The target is an Hpt domain from Faecalibacterium.

Target sequence: MNGDYNNVLSRFYDEAMIKRLLGRFIGDTSFRALEQAMAEGDVQAAFNAAHTLRGVCQSLSFTQLCGTLDPITEALRGGNIAAAAADMDKAKREYDVTLSAIRACMEN

Starting nanobody, numbered sequentially along the chain: QVQLVESGGGLVQAGGSLRLSCAASGFTVSSNLMYWYRQAPGKEREWVAAIWRDGNRIEYADSVKGRFTISRDNAKNTVYLQMNSLKPEDTAVYYCYVIRGGLYWGQGTQVTVSA

Co-folded model of the target and the binder:
């Protein structure tokens, strides 16, 4: 009973919390900020944006995008914008796929 | 409409030289961090060189330092990669790359260095 009761409550809170976090992901501007900072060559701003986006992805268990953002974030932490830039195509594709999936989920 | 078009690749013997060009349109090359990358068959894309907006900050991968020189001509809106003392391991497709409101690669130019 106590285990089943806790599972039911976790399921309800997980759904509401998940939708709230997905809404925050759609409203998050960190990917755009990352692109802009990289265009300008501003390594610190790029790191800050990548770090924020990775944190959101970790909270939502977007494992593929997290896996791509990890090396980008660490390259930027070390000041290596060129290494980060090489992986941005993959990150953009995974970000766009994630957004499409979230929008489909929230419309239901 | 950002576009990047590379040219200047070809077949060259080891020790030889080539100069690659990256003609840009849809933006001014002096307004962006610009990159050269390369990709050998079966390998991941590898960074080669970068030139910052002010043109005074330039960086190279360790494997090409002292042999390759990145430069640009703002009047022609073109970035260059001068490659000297070429080695067979420099054989790759060379790409110009820019991040500007999107991610843009050129189509690439093949460089083949024979022993």
């Amino acid at each position: 009973m106590n285990g089943d009761y806790n599972n039911v409550l976790s399921r309800f809170y997980d759904e509401a919390m998940i939708k709230r976090l997905l809404g925050r992901f759609i409203g998050d501007t960190s990917f755009r900020a990352l692109e802009q900072a990289m265009a300008e060559g501003d390594v610190q701003a790029a790191f800050n944006a990548a770090h924020t986006l990775r944190g959101v992805c970790q909270s939502l268990s977007f494992t593929q995008l997290c896996g791509t953002l990890d090396p980008i974030t660490e390259a930027l932490r070390g000041g290596n914008i060129a290494a980060a830039a090489a992986d941005m195509d993959k990150a953009k594709r995974e970000y766009d796929v994630t957004l499409s999936a979230i929008r489909a989920c929230m419309e239901n | 409409q950002v576009q990047l078009v590379e040219s200047g690749g070809g077949l060259v013997q080891a020790g030889g030289s080539l100069r690659l060009s990256c003609a840009a349109s849809g933006f001014t090359v002096s307004s962006n961090l610009m990159y050269w990358y390369r990709q050998a068959p079966g390998k991941e894309r590898e960074w080669v060189a970068a030139i910052w907006r002010d043109g005074n900050r330039i960086e190279y991968a360790d494997s090409v330092k002292g042999r390759f020189t990145i430069s640009r001509d703002n009047a022609k809106n073109t970035v260059y990669l001068q490659m000297n003392s070429l080695k067979p391991e420099d054989t790759a497709v060379y790409y110009c790359y820019v991040i500007r409101g999107g991610l843009y690669w050129g189509q690439g130019t093949q460089v083949t260095v024979s022993a």

All structures and binding effects here come from computed models of the complex, not from measurements.

## Mutant 1: L33I, R100L

In the binder's CDR1, L33 makes a backbone-to-backbone hydrogen bond with target A39 and rests against G41 and I81, while R100 in CDR3 only grazes A39. The pair is disfavored by the calculation, so the starting design remains the parent. No reliable binding mode emerges, and neither change can be blamed alone.

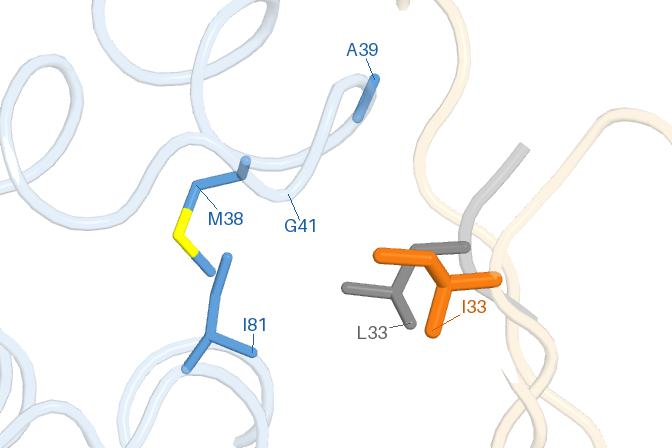
L33I beside target M38, A39, G41 and I81, with the old side chain gray, the new one orange and target residues blue. The close-ups each come from a single predicted structure, whose polar contacts are dashed; the text follows the consensus of the predictions, so the two can differ.

## Mutant 2: G101R

G101 in CDR3 has no consistent contact with the target. Arginine here is predicted to strengthen binding, and this mutant becomes the parent. R101 lies near target R32, hardly an attractive pairing of charges, but the backbone of neighboring G102 gains a hydrogen bond to target E35. Replacing a flexible glycine may settle the loop into a useful shape.

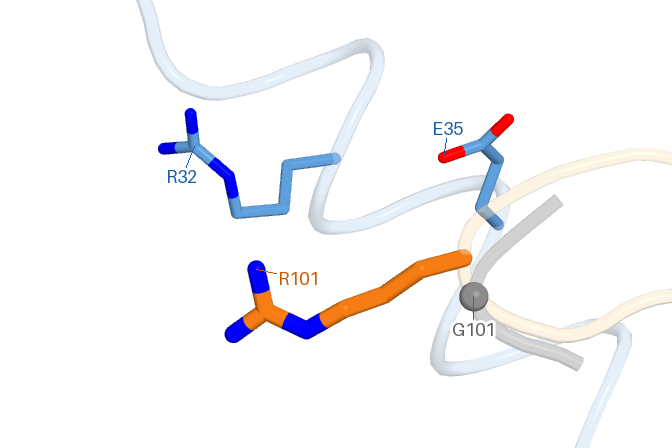
G101R with target R32 and E35.

## Mutant 3: N32I, Y35I

Both positions belong to CDR1, where N32 brushes target A39 and Y35 lies against A82 and A85. The mutant scores below the parent and cannot be placed with confidence. Isoleucine may cover the small alanines less well than a broad ring, though the two changes are not separated.

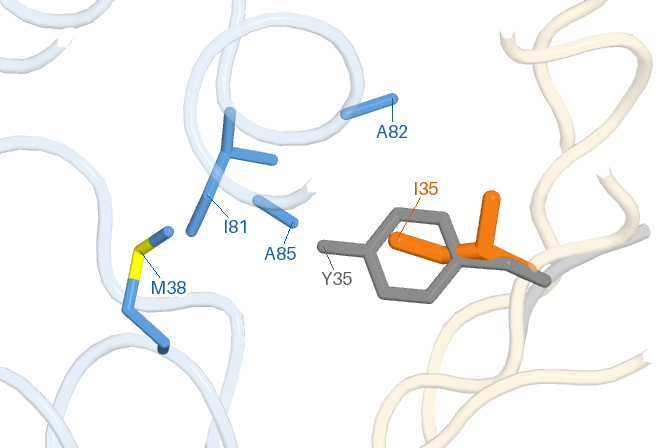
Y35I with target M38, I81, A82 and A85.

## Mutant 4: R53Y, Y97N

R53 in CDR2 contacts target E40 and hydrogen-bonds to its backbone, and Y97 in CDR3 does the same with target A85. Replacing both is predicted to destabilize the complex severely. The model finds no convincing arrangement, plausibly because two anchors to the target backbone are disturbed at once.

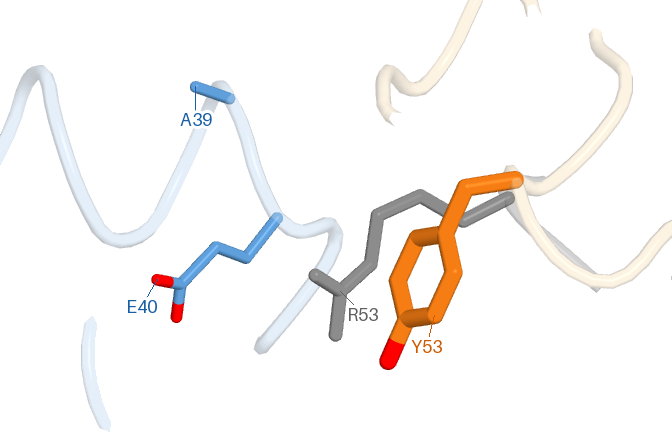
R53Y laid onto the parent's pose, with target A39 and E40.

## Mutant 5: Y97F

This change removes only the hydroxyl from Y97, which sits against target A85 and bonds to its backbone. It is predicted to be strongly deleterious, leaving no dependable pose. Since phenylalanine keeps the ring, the hydroxyl's hydrogen bond is probably central to positioning the binder.

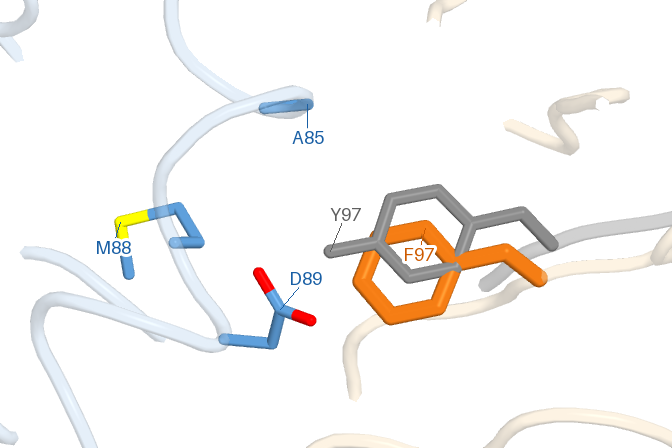
Y97F with target A85, M88 and D89.

## Mutant 6: S31R

S31 in CDR1 makes only glancing contact with target A39. Arginine is predicted to weaken binding. It finds no steady partner, and although binder R45 gains a salt bridge to target D89, the hydrogen bonds from L33 to target A39 and from G102 to target E35 disappear, as does I99's contact with target M88. The long side chain may shift how the binder sits.

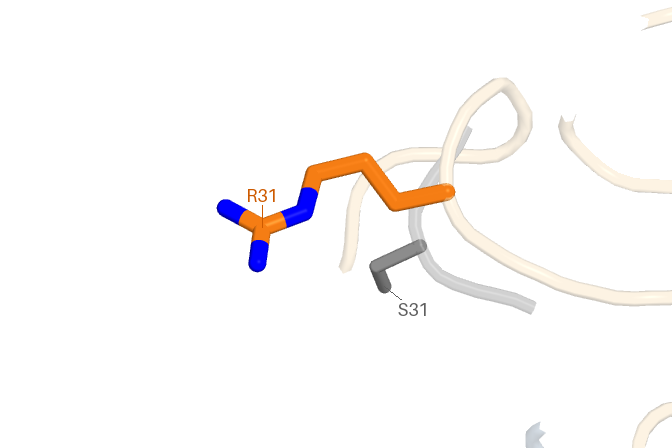
S31R, with no target residue close enough to draw.

## Mutant 7: R100I

R100 lies at the edge of the interface, just reaching target E35 and A39. The calculation disfavors isoleucine here. I100 still grazes A39, and binder R45 again pairs with target D89, so the contacts do not explain the decline.

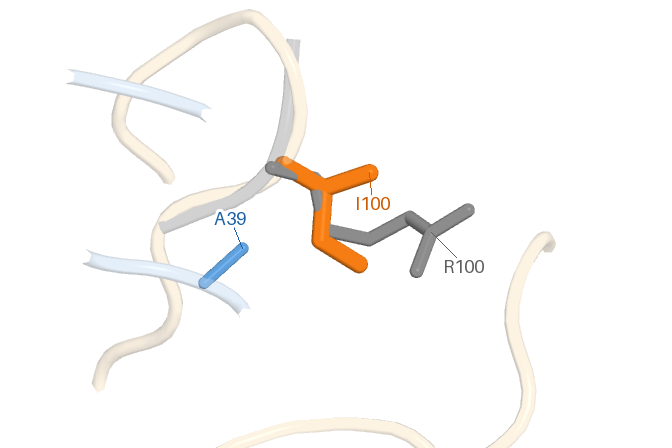
R100I with target A39.

## Mutant 8: N32H, L103F

N32 lightly touches target A39, while L103 in CDR3 lies across M88, D89 and K92. Together the changes are predicted to be neutral, and the parent stays. H32 has no stable contact, F103 additionally reaches target E35, and binder I99 trades E35 for A39. Binder L33 loses its A39 hydrogen bond and its G41 contact, so gains and losses may cancel.

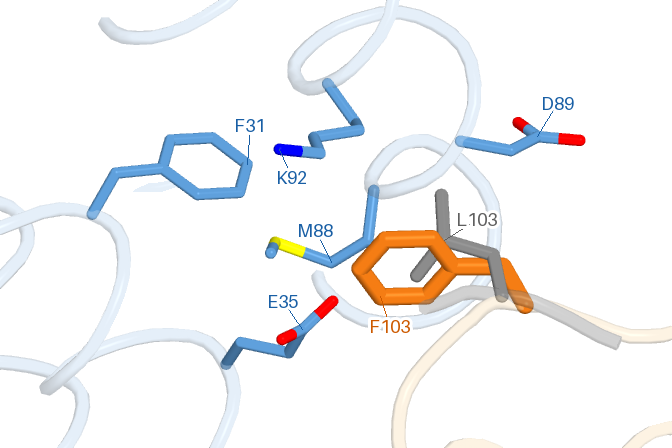
L103F with target F31, E35, M88, D89 and K92.

## Mutant 9: L33M, L103M

L33 bonds to the backbone of target A39 and meets G41 and I81, and L103 covers M88, D89 and K92. The double methionine mutant scores above the parent and replaces it. Both new residues keep the same partners. Their unbranched, flexible side chains may fit these surfaces more closely, but either could account for the gain.

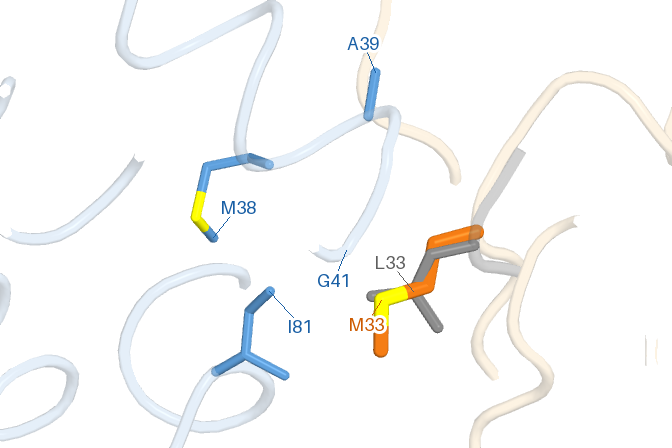
L33M with target M38, A39, G41 and I81.

## Mutant 10: M33L, M103F

M33, which engages target A39, G41 and I81, returns to leucine, while M103, on M88, D89 and K92, becomes aromatic. This is predicted to weaken binding greatly. F103 adds contacts with target F31 and E35, and binder I99 reaches A39, but position 33 loses its backbone hydrogen bond. Mutant 8 tolerates a similar rearrangement against an earlier parent, so giving up the methionines may be part of the cost.

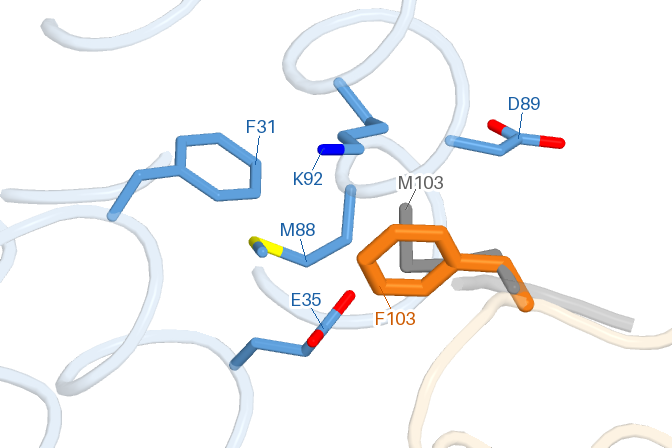
M103F with target F31, E35, M88, D89 and K92.

## Mutant 11: Y35F, Y97L

Y35 covers target A82 and A85, and Y97 supplies the hydrogen bond to the A85 backbone. The mutant scores far below the parent, with no trustworthy placement. Losing the Y97 hydroxyl could be enough to explain this, as in mutant 5, so the effect of Y35F remains unknown.

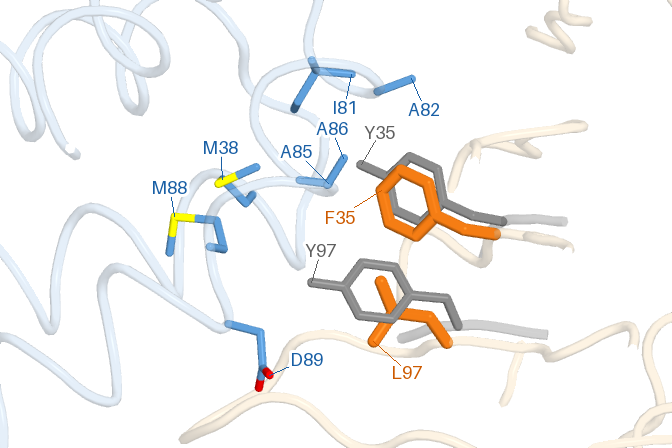
Y35F and Y97L with target M38, I81, A82, A85, A86, M88 and D89.

## Mutant 12: S31T, R101N

S31 skims target A39, and R101 sits close to the likewise positive target R32. The mutant scores about level with the parent and is not kept. T31 still skims A39, N101 brushes target E35, and binder G102 loses its bond to E35. Relief of charge repulsion might offset that loss.

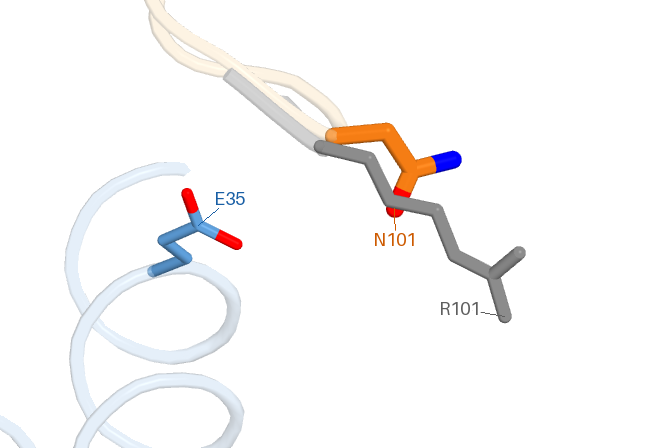
R101N with target E35.

## Mutant 13: S31I

Here S31, with its marginal contact to target A39, changes alone. Isoleucine is predicted to be neutral, and the parent keeps serine. The contact remains just as slight, suggesting that the added hydrophobic surface has little to bury itself against.

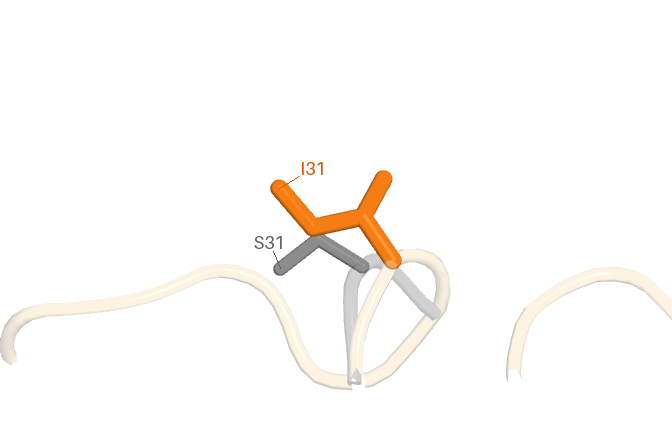
S31I, with no target residue near enough to show.

## Mutant 14: R53K, G102R

R53 leans on target E40, while the backbone of G102 in CDR3 bonds to E35. The combination is heavily disfavored by the calculation and yields no well-defined complex. The loop may need glycine's conformational freedom, or lysine may be a poor substitute for arginine at E40.

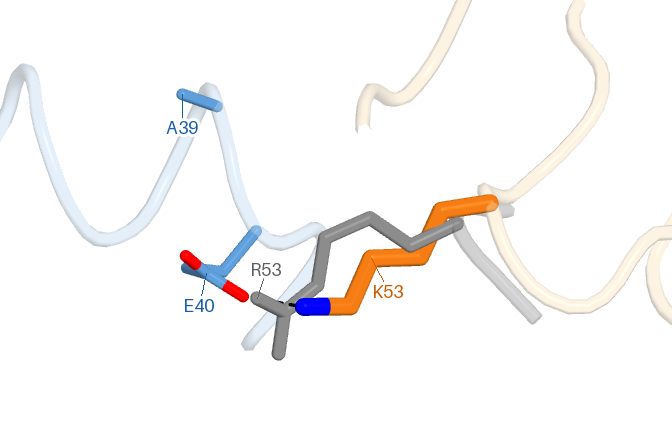
R53K with target A39 and E40.

## Mutant 15: S31R, M103F

S31 is barely within reach of target A39, and M103 rests on M88, D89 and K92. These changes are predicted to destabilize the complex substantially. R31 has no lasting contact, F103 extends to target E35, binder I99 picks up A39, and M33 loses its bond to A39. S31R is already unfavorable alone, and every F103 mutant also loses that bond, hinting that the ring displaces the binder.

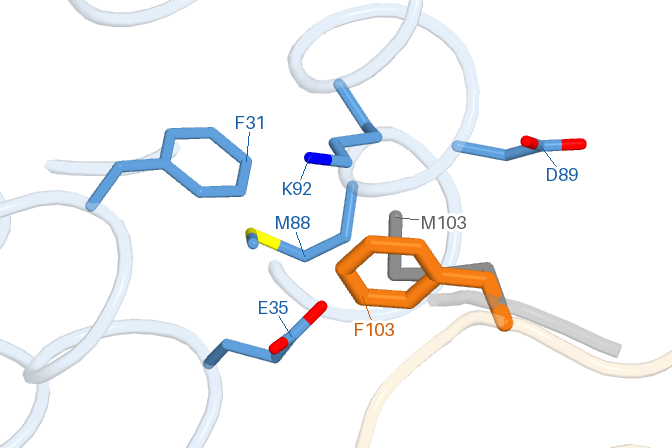
M103F with target F31, E35, M88, D89 and K92.

## Mutant 16: Y35I, W52Y

Y35 spans target A82 and A85, while W52 in CDR2 contacts G41 and I81 and hydrogen-bonds to the G41 backbone. The pair is predicted to be deleterious. I35 retains only A82, and Y52 only touches G41, without the bond. Framework W47 gains target N80 and A83, but binder G102 loses its E35 bond. The smaller side chains probably leave this patch less well covered.

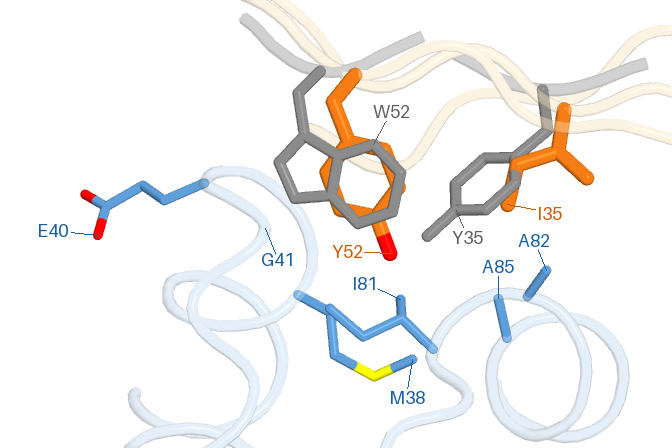
W52Y and Y35I with target M38, E40, G41, I81, A82 and A85.

## Mutant 17: N32V, R100L

N32 and R100 make only faint contact with target A39 and E35, respectively. Changing both is predicted to stabilize the complex, and the mutant becomes the parent. V32 now packs against A39, while L100 grazes target R32 and E35. A small hydrophobic side chain meeting alanine's methyl group is a plausible source of the gain, although neither change is tested alone.

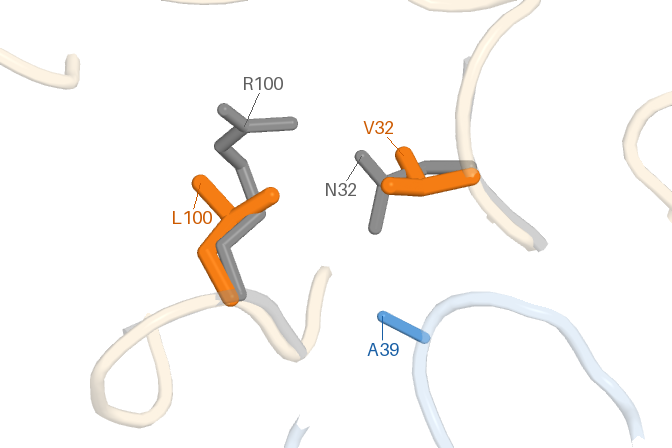
N32V and R100L with target A39.

## Mutant 18: Y97H, M103K

Y97 bonds to the backbone of target A85, and M103 lies over M88, D89 and K92. The mutant falls far below the parent in the calculation, and its position on the target is uncertain. Histidine is probably too short to reproduce tyrosine's bond, and lysine would bring a positive charge near K92 as well as D89. Their separate effects are unresolved.

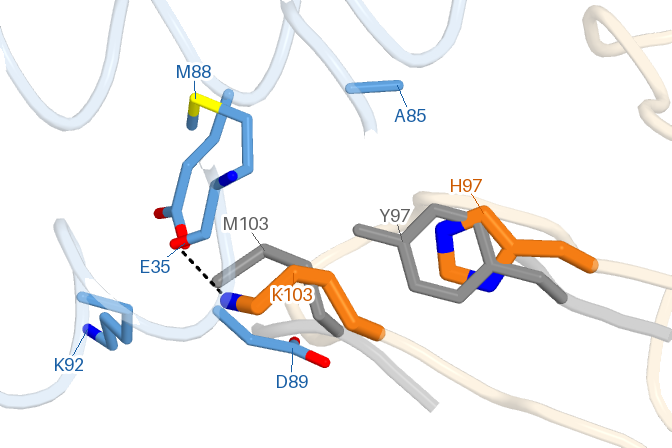
M103K and Y97H with target E35, A85, M88, D89 and K92.

## What the target wants

The best design is mutant 17, which carries N32V, L33M, R100L, G101R and L103M. It scores far above the starting nanobody, and its interface is predicted with confidence.

Final sequence: QVQLVESGGGLVQAGGSLRLSCAASGFTVSSVMMYWYRQAPGKEREWVAAIWRDGNRIEYADSVKGRFTISRDNAKNTVYLQMNSLKPEDTAVYYCYVILRGMYWGQGTQVTVSA

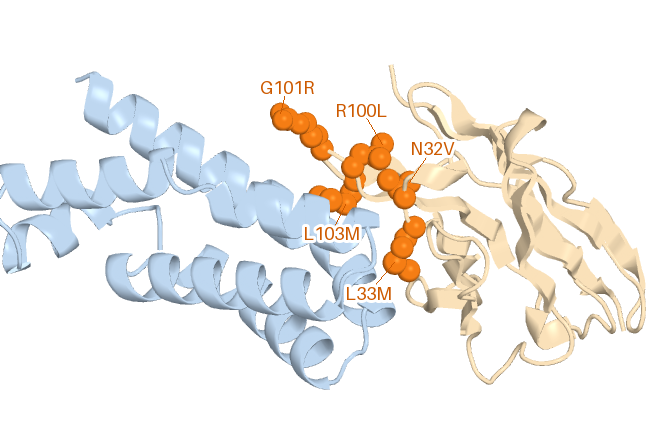
The whole final complex, with the target pale blue, the binder pale orange and side chains that differ from the start as orange spheres.

The predictions favor a binder that covers the target's alanine-rich helical surface with aromatic side chains and hydrogen-bonds to its backbone. The clearest requirement is tyrosine at binder position 97, whose hydroxyl reaches target A85. Binder Y35 and W52 appear to need their large rings to cover target G41, I81, A82 and A85. Framework Y37, W47 and W105 add contacts around target A82, A86 and D89, but are never varied.

Around that core, the models favor methionine at binder positions 33 and 103, with the backbone bond from 33 to target A39 intact and the unvaried I99 against E35, M38, A85 and M88. They also favor V32 together with L100, and R101 beside a G102 that bonds to target E35. Binder R53 is best left on target E40, though it is only changed in pairs, and position 31 offers no predicted gain.

The calculations argue against replacing Y97, shrinking Y35 and W52 together, or introducing R31 or I100. They also give no support to phenylalanine at 103, which touches more of the target but never appears in an improved mutant.